The binder covers a surface made mostly of loops on a bacterial VOC domain-containing protein. An acidic patch around a short helix leads into an extended loop with accessible backbone groups, and a phenylalanine and a proline offer nonpolar surface nearby. Binding effects and structures described here are predicted by computation, not measured.

Target sequence: MKRQDDQPPQATSGWGWRYHHTGIPTRQKRNGERYLPEFKMYVSGFPESPYGIEWMRFEPGSPISELVQTVPHLAFEVDDLDGALEGKQILTAPCSPSSGVTVAMIIDNGCPIELLEFKRSD

Starting design, an 89-residue minibinder: SVEERLDRRIDELAERYARADLTYDQKQNPRYFLETLRRLLRGEIPSAERRDRLIRILRRALDYMDPDIARALGRIYDEVVAEVRRRAQ

This is the structural model for those sequences.
Amino acid sequence: MKRQDDQPPQATSGWGWRYHHTGIPTRQKRNGERYLPEFKMYVSGFPESPYGIEWMRFEPGSPISELVQTVPHLAFEVDDLDGALEGKQILTAPCSPSSGVTVAMIIDNGCPIELLEFKRSD
Amino acid sequence: SVEERLDRRIDELAERYARADLTYDQKQNPRYFLETLRRLLRGEIPSAERRDRLIRILRRALDYMDPDIARALGRIYDEVVAEVRRRAQ
């Protein structure tokens, strides 16, 4: 069933996913970049953006998929990553790039979608 | 035992893809697949509903992997799922 223009996306309105950030690839160096050496990429903007905009600049030889390097992605926090993955086209299976978070990437309509599950403290 | 044989085959495949000349993303997919398959084989999933969900997730993941990797993983997937379903009867 197709969604009408006045209906919000199912991910946030029906599935309980919470918007986290939008990642946008750029070739432009930006002030305040942080380097992620394991991914050969720079990130900037997220800590200051009230809208969750994160700019990503990739070095040659970055191991990140070409789709993520060239197409903006949306990211959502989920409570149950395995459940969120059911029925999806997985681009990058769950992995933990840092303590306390598990991340996966899926594809929807040619767009990479990031899913994050943060470890509960209890 | 069947479980021990399948567990060794999972270990062999996991080592193969861990050292393969693959990108970061390409390594995560067989790694996750085999780790999850091992959990299924060892009965380390808390419920039948979550177990069956993982079985479906792994089956769909094969549709989007490199064909040679999907073929190798598909063979062990079929055997593990058959064993898991046998135990549930």

Helix 2 of the binder lies along target residues Leu91 to Cys95 and reaches Phe39 and Pro63, while helix 3 follows the target from Asp80 to Gln89. Each mutant carries one mutation in the binder and is compared with the reference, the best design up to that point, which is initially the starting design.

R56M replaces Arg56 of helix 3, which forms a salt bridge with the target's Glu86. Predicted affinity is much lower, and the mutant cannot be placed on the target with confidence. Methionine is long and flexible like arginine but uncharged, which suggests that the charge pairing matters here. Arg56 stays.

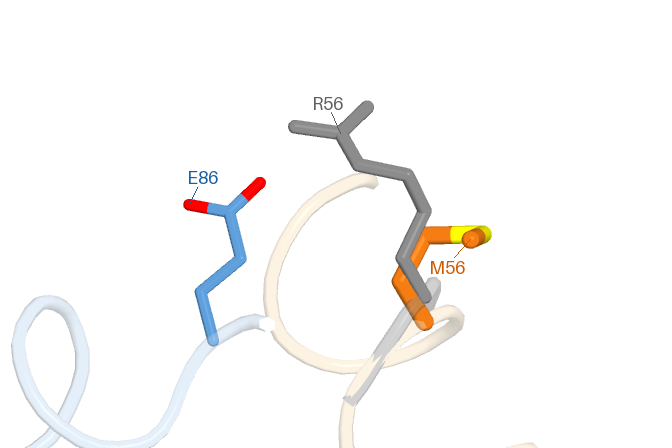
R56M is shown beside target Glu86, with the old side chain in gray, the new one in orange and the target residue in blue. Each close-up shows one of several predicted models, with close polar atoms joined by dashes; some don't hold up in repeat predictions, and the text doesn't count them.

Y24F removes the hydroxyl from Tyr24, a helix 2 residue that rests against target Phe39 and Pro63. The mutant is predicted to bind more tightly and becomes the reference. Phe24 keeps those partners, adds Thr92 and Cys95, and makes a backbone-to-backbone hydrogen bond with Pro63. Nearby, the binder's Gln28 leaves target Thr92 and takes over from binder Arg31 in bonding to the Pro94 backbone, while binder Asp25 loses its bond to the backbone of target Ser65. A less polar ring probably suits this largely nonpolar patch.

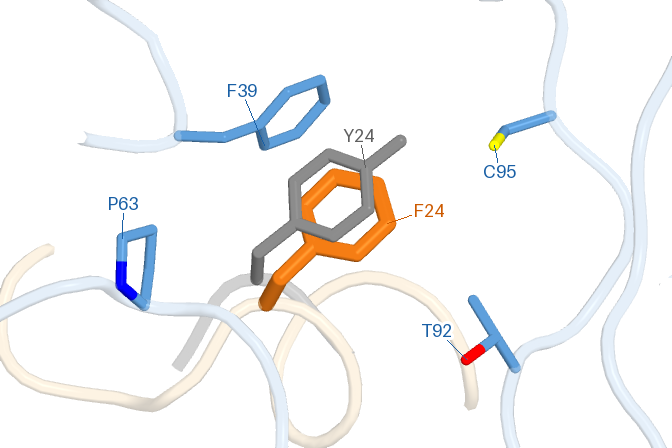
Y24F is shown with target Phe39, Pro63, Thr92 and Cys95.

Farther along helix 2, Y32A cuts back a tyrosine that lies against target Ala93 and Pro94. The mutation is computed to be strongly unfavorable, and no reliable binding arrangement emerges. A methyl group presumably cannot cover the loop surface that the ring does.

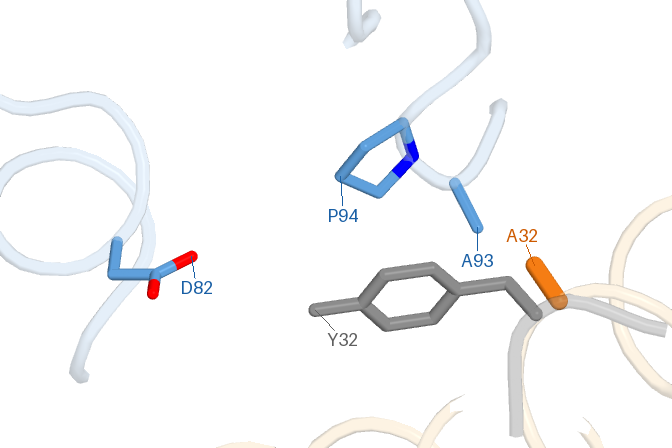
Y32A, laid onto the earlier design's pose, is shown with target Asp82, Ala93 and Pro94.

T23W puts a tryptophan in a binder loop where Thr23 only grazes target Pro63. This is expected to reduce affinity. Trp23 does settle against Pro63, but the binder's Asp25 loses its hydrogen bond to target Thr92. The added bulk may disturb the seating of helix 2 by more than the new contact repays.

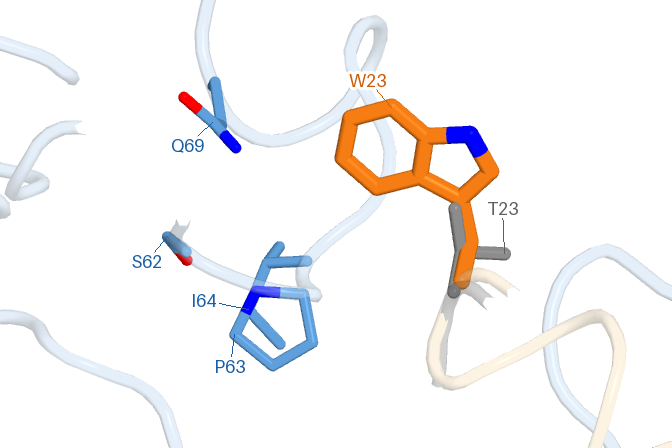
T23W is shown near target Ser62, Pro63, Ile64 and Gln69.

I57F exchanges Ile57 of helix 3, which touches target Asp82, Leu85 and Glu86, for an aromatic residue. The mutant is predicted to bind far more weakly. Phe57 keeps Leu85 and reaches Ile90, but gives up Asp82 and Glu86. A rigid ring seems to fit this space poorly compared with the compact, branched isoleucine.

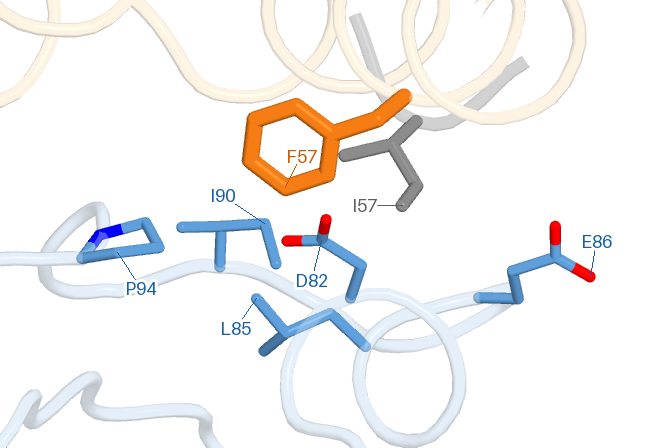
I57F is shown among target Asp82, Leu85, Glu86, Ile90 and Pro94.

Y64I alters Tyr64, which leans on target Gln89 from helix 3. Predicted affinity is sharply lower, and the binder's placement becomes uncertain. The flat ring may offer the glutamine a surface that isoleucine cannot, although so modest a contact does not fully explain the size of the effect.

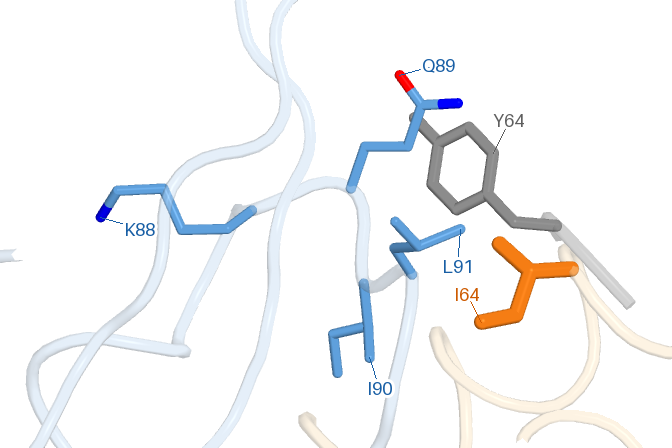
Y64I is shown with target Lys88, Gln89, Ile90 and Leu91.

I57R introduces a positive charge where the binder's Ile57 meets target Asp82, Leu85 and Glu86. The mutation is computed to be unfavorable. Arg57 nonetheless forms a salt bridge with Asp82, hydrogen-bonds to its backbone, and touches Leu85 and Ile90. Meanwhile the binder's Arg53 shifts its salt bridge from target Asp80 to Asp82 and leaves Gly83. Flexibility and charge pairing may explain why arginine fares less badly than phenylalanine, but the smaller isoleucine appears to fit better than either and is retained.

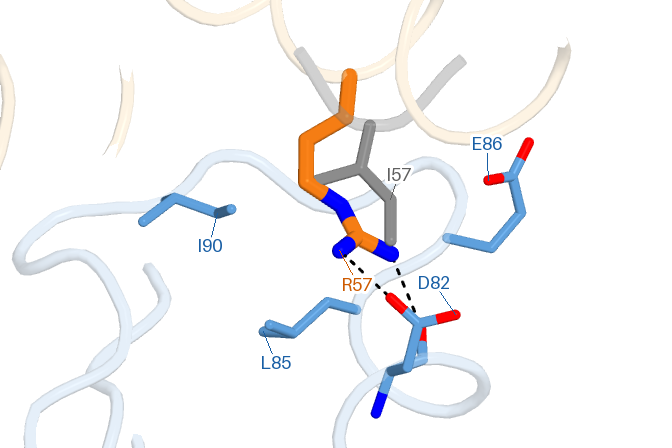
I57R is shown with target Asp82, Leu85, Glu86 and Ile90.

R53M removes the charge of Arg53 in helix 3, which in the reference pairs with target Asp80 and lies across Asp82, Gly83 and Glu86. Predicted affinity is higher, and the mutation joins Y24F in the reference. Met53 preserves the packing without the salt bridge. Target Asp82 also gains a hydrogen bond from the binder's Tyr32 and loses contact with its Ile57. The useful part of this arginine is probably its aliphatic stem, which methionine mimics without the cost of partly burying a charge.

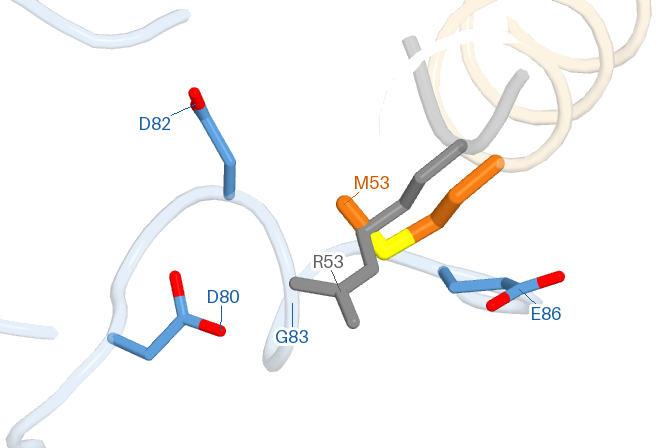
R53M is shown with target Asp80, Asp82, Gly83 and Glu86.

D25A strips the carboxylate from Asp25 of helix 2, now in simple contact with target Thr92. Predicted affinity is essentially unchanged, so the reference keeps aspartate. Ala25 still touches Thr92, suggesting that the acidic group adds little on balance.

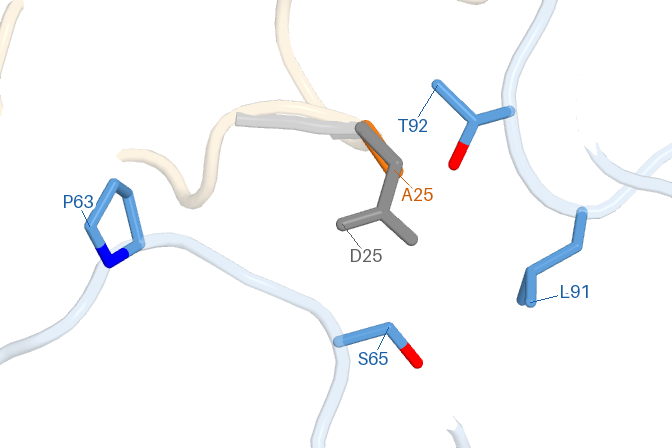
D25A is shown near target Pro63, Ser65, Leu91 and Thr92.

N29W replaces Asn29, the helix 2 residue that hydrogen-bonds to the backbone of target Leu91 and Ala93. It is expected to reduce affinity greatly, and the modelled complex is no longer dependable. An asparagine amide can both donate and accept hydrogen bonds along an exposed backbone. Tryptophan cannot reproduce that pattern and is probably too large for the site.

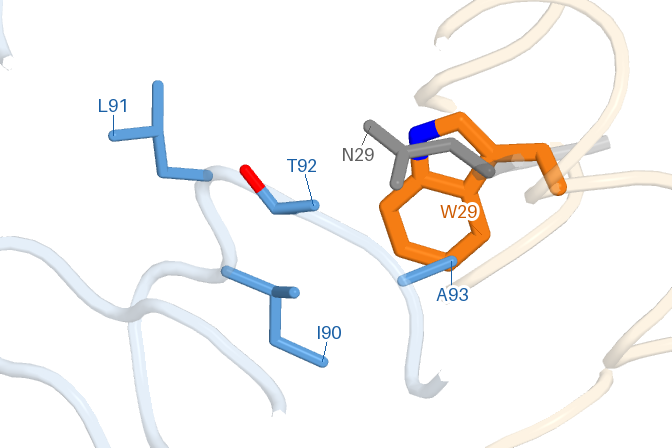
N29W is shown with target Ile90, Leu91, Thr92 and Ala93.

Q28M changes the neighboring binder residue, Gln28, which touches target Thr92, Ala93 and Cys95 and bonds to the Pro94 backbone. The mutation is computed to be roughly neutral and is not carried forward. Met28 contacts only Cys95. Either the lost interactions contribute little, or nonpolar contact with the cysteine makes up for them.

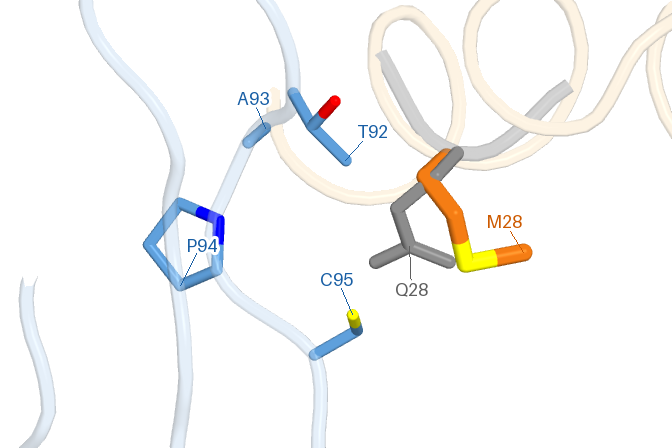
Q28M is shown with target Thr92, Ala93, Pro94 and Cys95.

R60K swaps one basic residue for another in helix 3, where Arg60 sits against target Gly87. The mutant is predicted to bind about as tightly as the reference, which keeps arginine. Lys60 touches both Gly87 and Lys88, so either long, positive side chain seems able to lie along this loop.

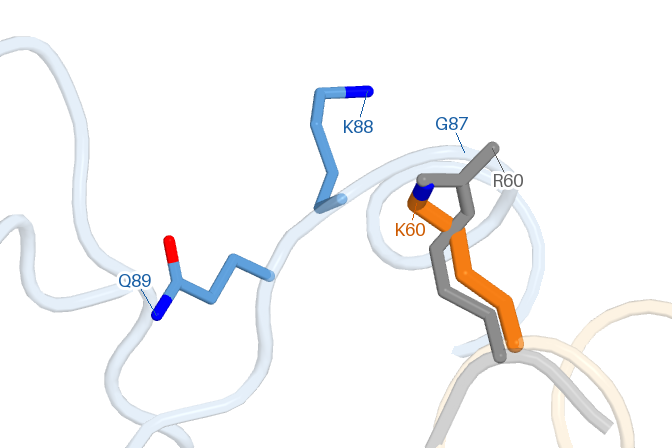
R60K is shown beside target Gly87, Lys88 and Gln89.

R50E reverses the charge of Arg50, the helix 3 partner of target Asp80 in a salt bridge. Predicted affinity is far lower. The binder adopts a different pose, in which Glu50 contacts and hydrogen-bonds to target Ser99. Repulsion from the acidic patch plausibly disfavors the original arrangement.

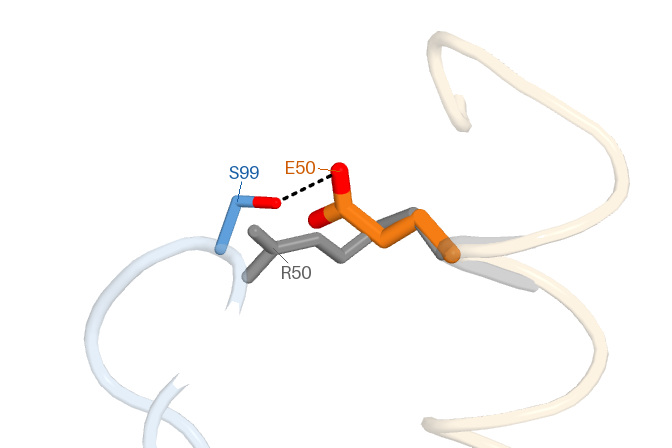
R50E is shown with target Ser99, with the old binder laid onto the new pose.

Y32L substitutes leucine for the binder's Tyr32, which now bonds to target Asp82 as well as covering Ala93 and Pro94. The mutant is predicted to bind much more weakly and has no well-defined position on the target. Together with the alanine result, this suggests that nonpolar character is not enough and that the site needs a broad, flat ring.

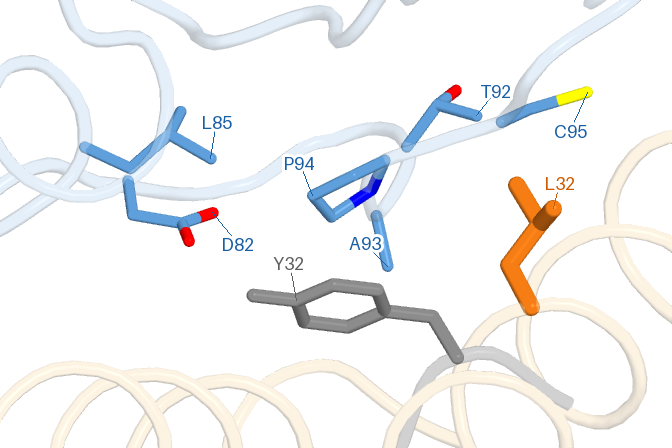
Y32L is shown with target residues including Asp82, Ala93 and Pro94.

M53N places a short polar side chain where the binder's Met53 spans target Asp82, Gly83 and Glu86. The change is computed to be unfavorable. Asn53 hydrogen-bonds to Glu86, but the packing disappears, as does the bond from binder Tyr32 to target Asp82. This supports the inference that length and nonpolar surface count for more here than a polar partner does.

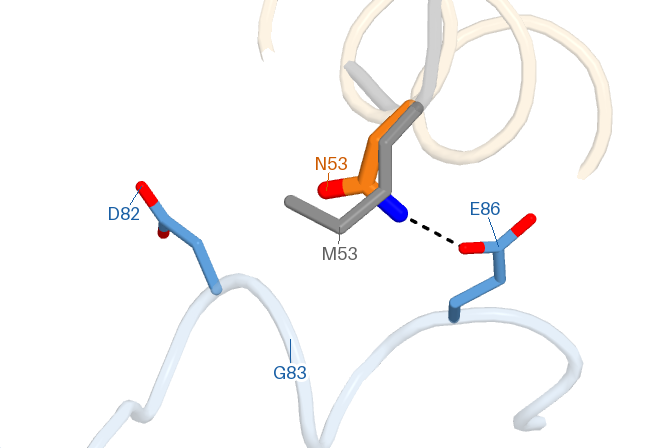
M53N is shown with target Asp82, Gly83 and Glu86.

F24W enlarges the ring of the binder's Phe24, which contacts target Phe39, Pro63, Thr92 and Cys95 and shares a backbone hydrogen bond with Pro63. The mutation is expected to enhance affinity and enters the reference alongside Met53. Trp24 retains only Phe39 and Cys95, while the binder's Thr23 now rests on Pro63. Binder Arg31 regains its bond to the backbone of target Pro94, and binder Gln28 loses that bond and its contact with Ala93. The larger ring may fit the nonpolar patch better, but the contacts alone do not explain the gain.

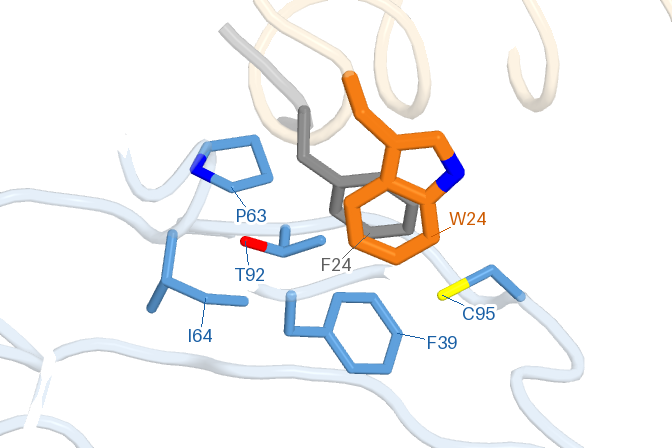
F24W is shown among target Phe39, Pro63, Ile64, Thr92 and Cys95.

Y32W puts tryptophan in place of the binder's Tyr32, still bonded to target Asp82 and lying over Ala93 and Pro94. Predicted affinity is about the same, and tyrosine stays. Trp32 lacks the hydrogen bond but keeps Ala93 and Pro94 and adds Ile90. Set against alanine and leucine, this points to an aromatic face as the main requirement, with the added packing perhaps offsetting the lost bond.

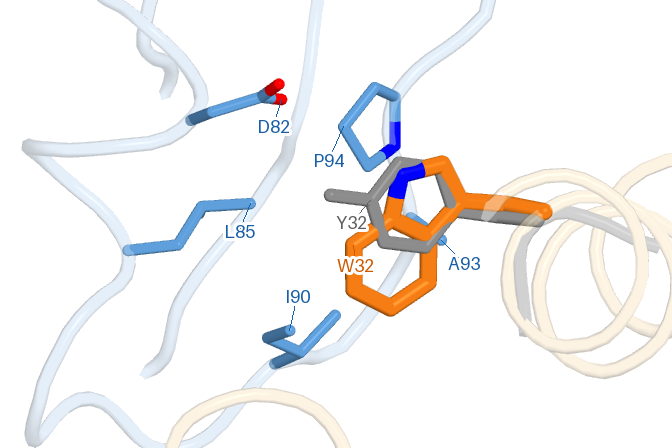
Y32W is shown with target Asp82, Leu85, Ile90, Ala93 and Pro94.

The best design overall differs from the start by Y24W, reached through phenylalanine, and R53M. It is predicted to bind far more tightly than the starting design, and its interface is modelled with confidence.

Final design: SVEERLDRRIDELAERYARADLTWDQKQNPRYFLETLRRLLRGEIPSAERRDMLIRILRRALDYMDPDIARALGRIYDEVVAEVRRRAQ

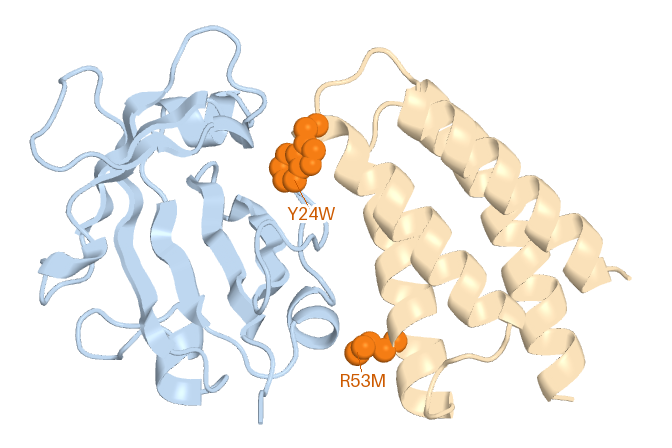
The whole final complex is shown with the target in pale blue, the binder in pale orange and the side chains that differ from the start as orange spheres.

On helix 2 of the binder, the predictions favor aromatic rings on either side of a small hydrogen-bonding residue. Position 24 does best with tryptophan against target Phe39 and Cys95, followed by phenylalanine and then tyrosine. Position 32 calls for tyrosine or tryptophan over target Ala93 and Pro94. Between them, Asn29 engages the backbone of target Leu91 and Ala93.

On helix 3, the predictions favor arginine at positions 50 and 56, paired with target Asp80 and Glu86, but nonpolar side chains at positions 53 and 57 despite the acidic surroundings. Met53 covers target Gly83 and Glu86, Ile57 fits against Leu85 and Glu86, and Tyr64 extends the interface to Gln89. Elsewhere in the binder, positions 25, 28 and 60 tolerate the substitutions tried.

The changes predicted to weaken binding, and so best avoided, are loss of the rings at binder positions 32 and 64, tryptophan at 23 or 29, larger residues at 57, a short polar residue at 53, and removal of the charge at 56 or its reversal at 50.